Side-chain changes in a minibinder against a Staphylococcus coagulans glycosyltransferase

Target sequence: MINAIFNPNMHVFINIGRYDYQKGHDKLIAAFEKVYLENPNVFLIMICPHGPLRSQTIQWVRESVARENIVILGGLTNPYALLKHCDAFVLSSNYEGLGLVVYESLAVGTDAITVNLKETTAYLDNQQAIVVDNNVEGIEQGMQLKISCTYKLNPFDFDVYDRKSVEEFESVFKS

Starting minibinder, 71 residues: MISKTKLAIKVFALLIDPKSEESKKDLKILKDLFFEKDGDNYKKKDEISDEAIEIAIKLIKKQSGDDDILI

Predicted structure:
């Protein structure tokens, strides 16, 4: 169904996160604009259920040169149902706890582009996801790398992720 | 004016993530307004009238409660 909306050369990026400074939507939109100016066959879907930066985030999209290729969706009951139809999930957050959406994207078979946050990248590297510097240029480079298809990623081992998360939790409480 | 592509994405999101049983009738109307059969698949309609767009906006707002339909 989503392929029925876009031409076959369209690259569809998706971000899922509240309207919040934590999610770094300003960096995301700025990076996407740079990609769009070089290749207009890109689209950004932002799933934003609610949050304190709603008006500001909408304004950032309205002012963007790429605004016709950015759509904001409200909250979904199951945002992962849409995620699996996209080409890449993009994490632009200024900070995260575990950053579970990155791993959930990998679990549904959607490539992930993520800024380098210690807690989020603990179980992966550039070989399992596209890990980039946490700034506009880094996010842009990750999107360009995805478009070029000149990368190879190792499979993500979800069983290793689950075990390490449990071990880290137990270590904190045993100390 | 909101783009037909953005409206089609909003319709698609509602079709894959329906909010309630009562929404099914509205979702069928939205599907028929934006998509047509293309062999074994569907494609976005090339022509969507202004009246159909107004109906779609009303139904999407009803289904999603989303005041930022134009973004």
């Amino acid at each position: 169904m989503i392929n029925a909306i876009f031409n076959p050369n369209m690259h569809v990026f998706i971000n899922i996160g509240r309207y919040d400074y934590q999610k770094g939507h300003d960096k995301l939109i700025a990076a996407f604009e740079k990609v769009y100016l070089e290749n207009p066959n890109v689209f950004l879907i932002m799933i934003c259920p609610h949050g304190p930066l709603r008006s500001q985030t909408i304004q950032w999209v309205r002012e963007s040169v790429a605004r016709e290729n950015i759509v904001i969706l409200g909250g979904l009951t199951n945002p992962y149902a849409l995620l699996k139809h996209c080409d890449a999930f993009v994490l632009s957050s200024n900070y995260e706890g575990l950053g579970l959406v990155v791993y959930e994207s990998l679990a549904v078979g959607t490539d992930a582009i993520t800024v380098n946050l210690k807690e989020t990248t603990a179980y992966l590297d550039n070989q399992q996801a596209i890990v980039v510097d946490n700034n506009v240029e880094g996010i842009e480079q990750g999107m360009q790398l995805k478009i070029s298809c000149t990368y190879k990623l190792n499979p993500f081992d979800f069983d290793v992720y689950d075990r390490k998360s449990v071990e880290e939790f137990e270590s904190v409480f045993k100390s | 004016m909101i783009s037909k592509t953005k409206l089609a994405i909003k319709v698609f999101a509602l079709l894959i993530d329906p909010k309630s049983e009562e929404s099914k009738k509205d979702l069928k109307i939205l599907k028929d307004l934006f998509f047509e059969k293309d062999g074994d698949n569907y494609k976005k309609k090339d022509e969507i009238s202004d009246e159909a767009i107004e109906i779609a906006i009303k139904l999407i707002k009803k289904q999603s409660g989303d005041d930022d339909i134009l973004i």

In the starting model, the binder's first helix lay across a largely hydrophobic target surface that included Met1, Ile5, Phe6, Phe43, Val71, Leu73 and Leu82. The loop after that helix met target Gly75 to Asn78, and two binder strands rested against the target's N-terminus. The binder's C-terminal tail reached a target helix bearing Arg54, Ile58, Val61 and Arg62.

All structures and binding outcomes described here were predicted by computer, not measured. Each candidate was built on, and compared with, the best design so far, called the template. Changes always refer to binder residues.

1. The first candidate was Ser3Arg + Ala13Gln + Asp17Glu + Ile71Leu. Ser3 and Ala13 had only grazed the target, whereas Asp17 had hydrogen-bonded to the backbone of target Thr77 and Asn78, and Ile71 had nestled among target Ile58, Val61, Arg62 and Ile72. The result was a poorer predicted binder. Gln13 reached target Leu76, but Glu17 lost the hydrogen bonds, and neither Arg3 nor Leu71 held a contact. Positions 17 and 71 may depend on exact length and branching, although no change was tested alone.

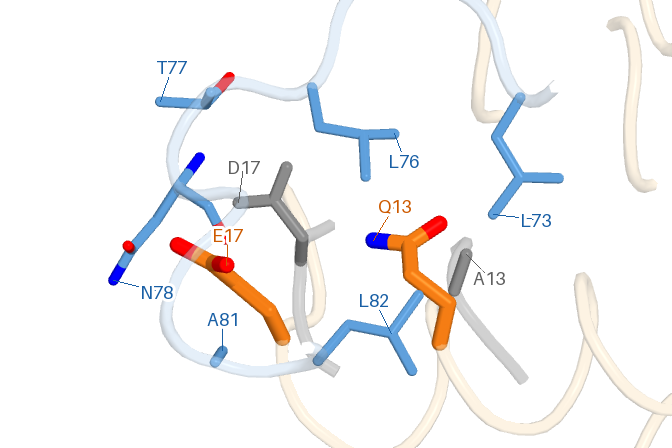
Asp17Glu and Ala13Gln, with old side chains in gray, new ones in orange, and target residues including Leu76, Thr77 and Asn78 in blue. The close-ups each come from a single predicted structure, whose polar contacts are dashed; the discussion ignores those that don't recur across predictions.

2. Phe35Asp replaced a ring on the first strand that had rested on target Met1 and Ile5. This was predicted to diminish binding. Asp35 hardly reached Met1, and binder Ile9 slipped off target Ile5. A short, charged side chain was probably a poor cover for this greasy patch.

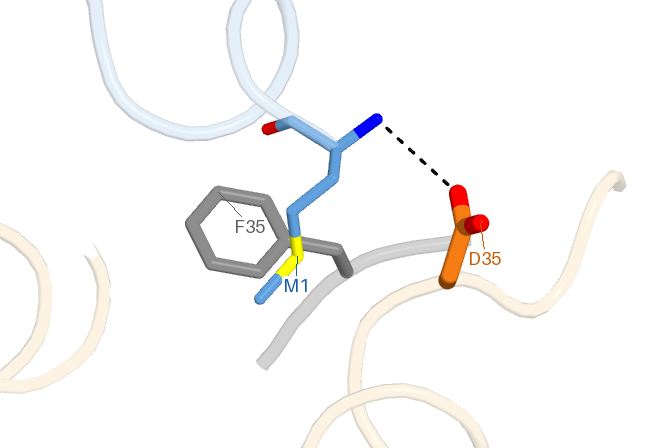
Phe35Asp beside target Met1, with the old binder laid onto the new pose.

3. Lys6Glu + Asp17Glu + Phe35Tyr + Asp68Leu came next. Lys6 had hydrogen-bonded to the backbone of target Arg67 and Ile70, and Asp68 had formed a salt bridge with target Arg54; Asp17 and Phe35 had the contacts described above. The candidate was expected to be a far weaker binder. It could not be placed reliably on the target, so contacts could not explain the result. On chemical grounds, glutamate would be unable to replace lysine as a donor to backbone carbonyls.

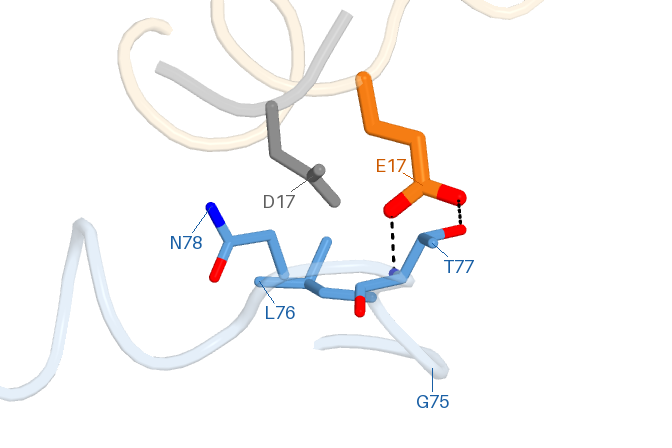
Asp17Glu with target Gly75, Leu76, Thr77 and Asn78.

4. Ser3His + Ile9Val + Lys19Ser + Tyr42Leu altered both the centre and the rim. Ile9, in the first helix, had sat against target Ile5, Phe6, Phe43 and Val71. Ser3 had brushed target Glu68, Lys19 had bonded to the backbone of target Gly75, and Tyr42 had leaned on target Met1. Predicted binding was about the same, and the template stayed. Val9 kept the hydrophobic partners and added target Ile45, while His3 hydrogen-bonded to Glu68. Ser19 and Leu42 gave up their old contacts. Gains and losses may have cancelled, or each may have mattered little.

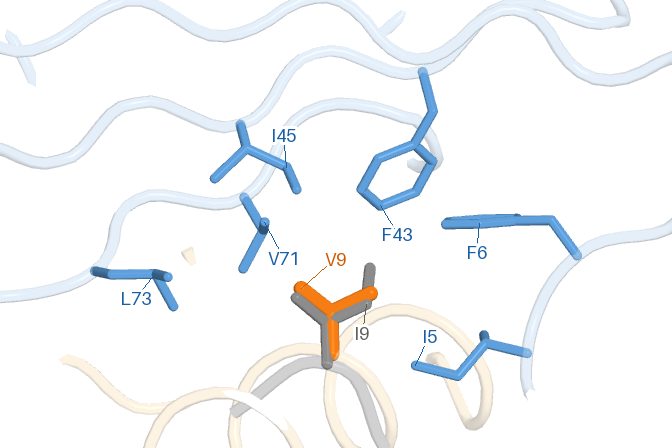
Ile9Val among target Ile5, Phe6, Phe43, Ile45, Val71 and Leu73.

5. Asp67Ile changed a tail residue that had no lasting contact with the target. The candidate was neither a better nor a poorer predicted binder and was set aside. Ile67 also found no partner, which probably left its hydrophobic surface unused. Elsewhere, binder Lys10 lost its contacts with target Val71 and Ile72.

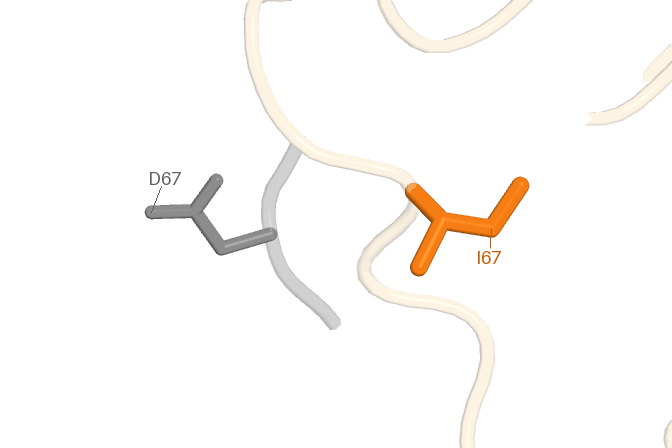
Asp67Ile, with the old binder laid onto the new pose and no target residue near enough to draw.

6. Ala13Asp put a charge on the first helix where alanine had lightly touched target Leu73 and Leu76. A weaker binder was expected. Asp13 pressed against Leu76, and binder Lys10 again let go of target Val71 and Ile72. Since candidate 5 had tolerated that loss, the likelier cost was stripping water from a carboxylate beside leucine.

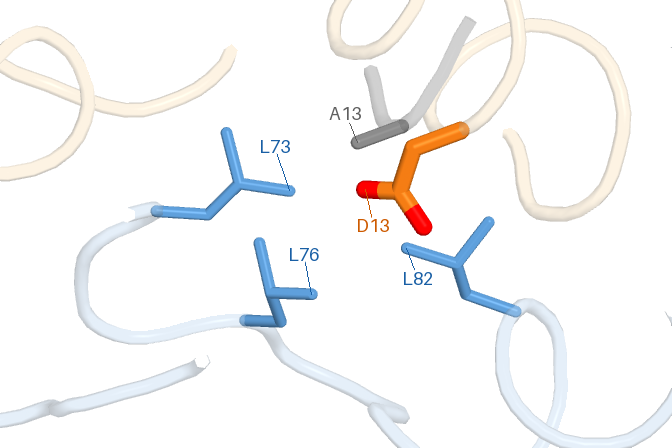
Ala13Asp with target Leu73, Leu76 and Leu82.

7. Ser3Pro + Ile9Ala + Tyr42Asp + Asp66Ala revisited Ser3 near target Glu68, Ile9 in the hydrophobic centre and Tyr42 on target Met1, and added Asp66, which had skimmed target Arg54. Together these were predicted to diminish binding. The binder shifted, Ala9 retained only target Phe6 and Phe43, and Asp42 and Ala66 made no stable contact, though Pro3 met Glu68. The backbone hydrogen bond from binder Lys44 to target Ala4 also disappeared. Alanine may have been too small where valine had sufficed, but the other changes could have contributed.

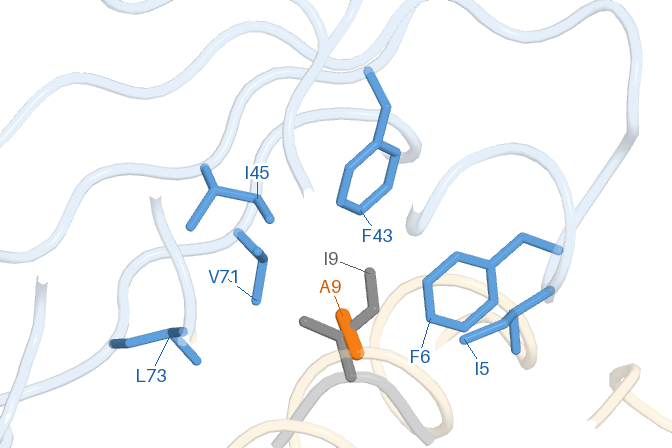
Ile9Ala with target residues including Ile5, Phe6, Phe43 and Val71.

8. Ile69Val trimmed a tail residue that had not settled on the target. This was predicted to boost binding, and the candidate became the template. Val69 tucked against target Ile58 and Ile72. The smaller side chain presumably fitted a spot that isoleucine could not easily occupy, so removing a carbon added contact.

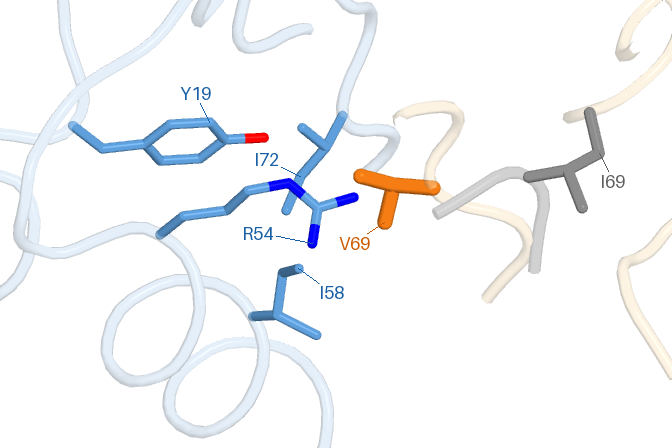
Ile69Val with target Tyr19, Arg54, Ile58 and Ile72.

9. The next combination was Lys6Gln + Phe12Ala + Tyr42Ile + Val69Ile. Phe12, in the first helix, had spanned target Met1, Ile2, Ile5, Leu82 and His85. Lys6 had its backbone bonds, Tyr42 had grazed target Ala4, and Val69 had lain on target Ile58 and Ile72. This was a far poorer predicted binder. Gln6 preserved the lysine's contacts and Ile42 met Met1, but Ala12 reached only Met1 and Ile2, and Ile69 disengaged. Loss of the ring, together with reversal of the previous gain, was the most plausible cause.

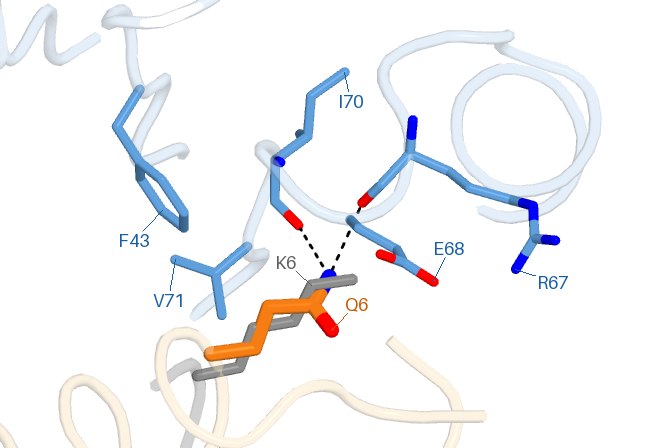
Lys6Gln with target Phe43, Arg67, Glu68, Ile70 and Val71.

10. Ala8Leu enlarged a first-helix residue that had sat against target Ile5. The change was predicted to diminish binding sharply. Leu8 still touched Ile5, but the backbone bond between binder Lys44 and target Ala4 was lost. The extra bulk may have wedged the target's N-terminus away from the binder's second strand.

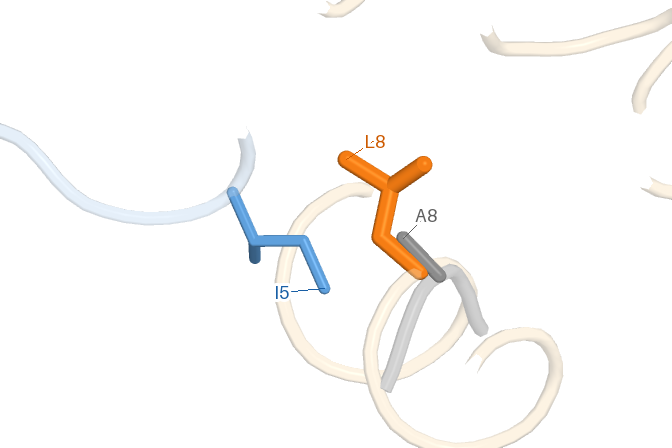
Ala8Leu beside target Ile5.

11. In Ile2Val + Pro18Asn + Gln63Leu + Asp67Trp, only Asp67 had been in steady contact, having gained a backbone hydrogen bond to target Arg54 in this template. The candidate was expected to be a stronger binder and became the template with all four changes. Trp67 lay across target Leu73, Gly74 and Leu76 and hydrogen-bonded to the backbone of Gly75, while binder Asp66 took over the Arg54 bond. The other new residues had no stable partners. Tryptophan, which offers a broad ring and an NH donor that isoleucine lacked in candidate 5, was the likeliest contributor, but it was not tested alone.

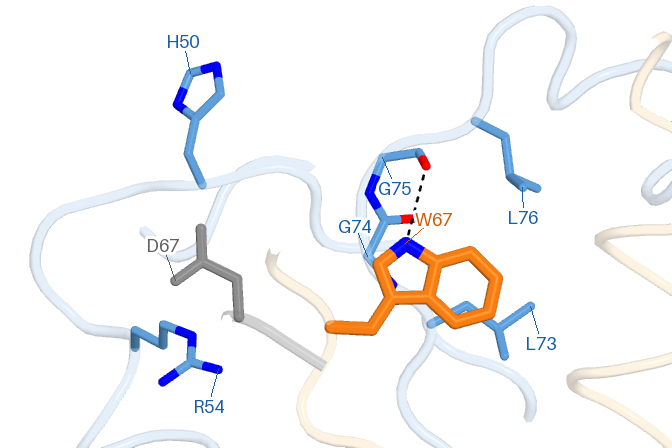
Asp67Trp with target residues including Arg54, Leu73, Gly74, Gly75 and Leu76.

12. Phe12Tyr added a hydroxyl to the ring lying between the target's N-terminus and its Leu82 and His85. Predicted binding was essentially unchanged, so phenylalanine stayed. Tyr12 kept most of the packing, lost His85, and hydrogen-bonded to the backbone of target Met1 and Ile2. Those bonds may have merely repaid the cost of taking the hydroxyl out of water.

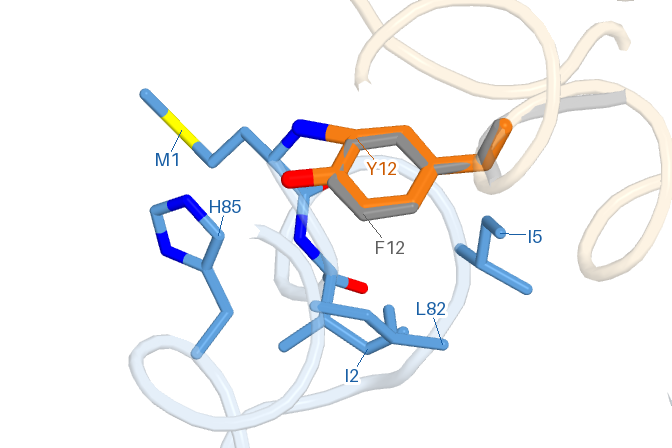
Phe12Tyr among target Met1, Ile2, Ile5, Leu82 and His85.

13. Lys6Leu replaced the side chain that had bonded to the backbone of target Arg67 and Ile70 while lying along Glu68 and Val71. A much weaker binder was expected. Leu6 kept that packing and added target Phe43, but its side chain could donate no hydrogen bond. The bonds from binder Lys44 to target Ala4 and from binder Trp67 to target Gly75 also vanished. The lysine's polar tip probably helped hold the whole binder in register.

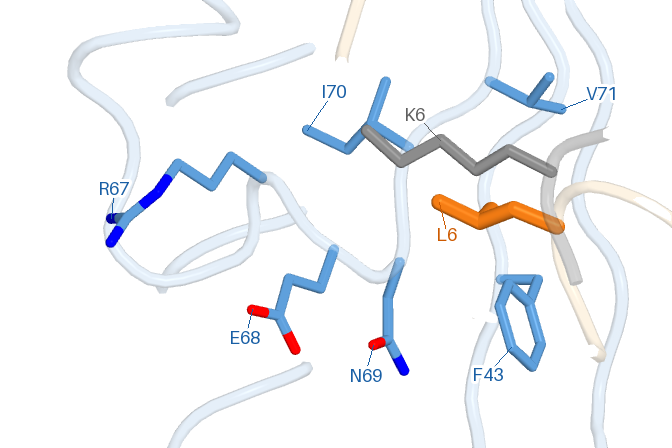
Lys6Leu with target residues including Phe43, Arg67, Glu68, Ile70 and Val71.

14. Lys10Ile changed a lysine one helical turn further on, which had rested on target Val71 and Leu73. It made a comparable predicted binder and was not carried forward. Ile10 kept only Val71, and the binder shifted, trading some hydrophobic contacts for others. Lys10 had made no hydrogen bond to the target in this template, which may explain why its amine was dispensable.

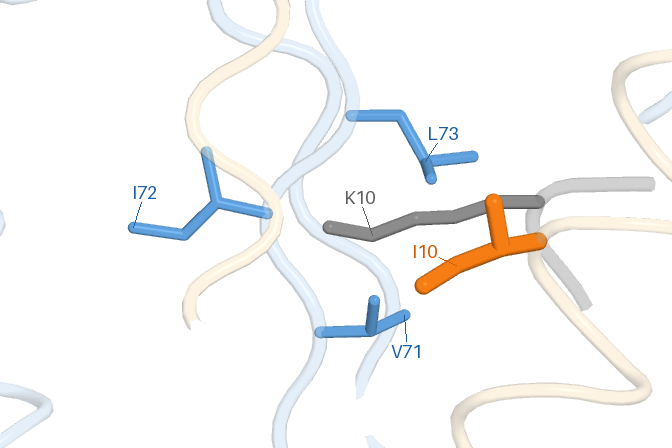
Lys10Ile with target Val71, Ile72 and Leu73.

15. Ile71Phe altered the C-terminal residue, which had fitted against target Ile58, Val61 and Ile72 and shared a backbone hydrogen bond with Ile72. The outcome was a poorer predicted binder. Phe71 found no stable seat, and binder Asp68 lost its salt bridge, by then made with target Arg62. Leucine had also disengaged in candidate 1, suggesting that this spot suited isoleucine's shape and that hydrophobicity alone was not enough.

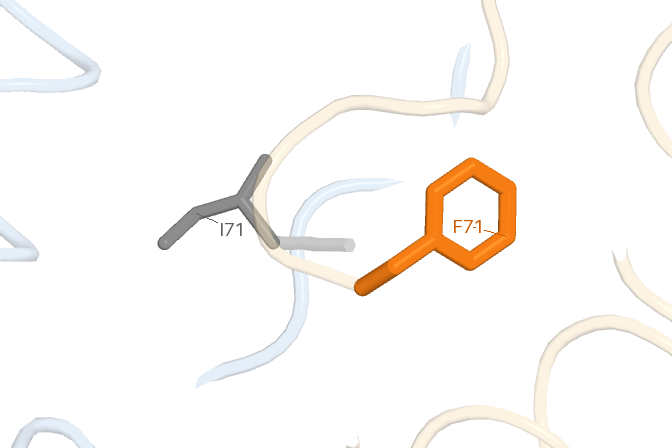
Ile71Phe, with the old binder laid onto the new pose and no target residue close enough to show.

The best design was candidate 11, which carried Ile2Val + Pro18Asn + Gln63Leu + Asp67Trp + Ile69Val relative to the start. It was a far better predicted binder than the starting design, and its interface was modelled with confidence.

Final sequence: MVSKTKLAIKVFALLIDNKSEESKKDLKILKDLFFEKDGDNYKKKDEISDEAIEIAIKLIKKLSGDWDVLI

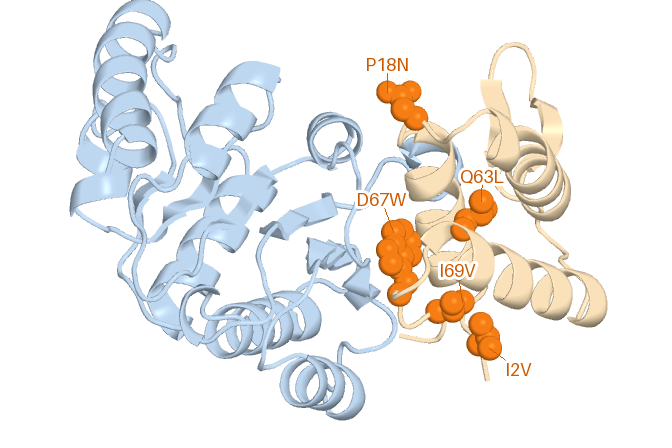
The final complex, with the target in pale blue, the binder in pale orange, and side chains that differ from the start as orange spheres.

On the binder's first helix, the predictions favored a hydrogen-bond donor such as lysine at position 6, a branched aliphatic residue at 9 and an aromatic ring at 12, with small alanines at 8 and 13. Position 10 was more tolerant. Around that core, they favored keeping Asp17 against the backbone of target Thr77 and Asn78, Phe35 over target Ile5, and the backbone bond from Lys44 to target Ala4. In the tail, they favored valine at 69, isoleucine at 71 and, probably, tryptophan at 67 against target Leu73 to Leu76. They argued against carboxylates at 13 and 35, added bulk at 8, a purely hydrophobic residue at 6 and a reshaped side chain at 71. Less certainly, because other changes came with them, they also disfavored alanine at 9 or 12 and glutamate at 17.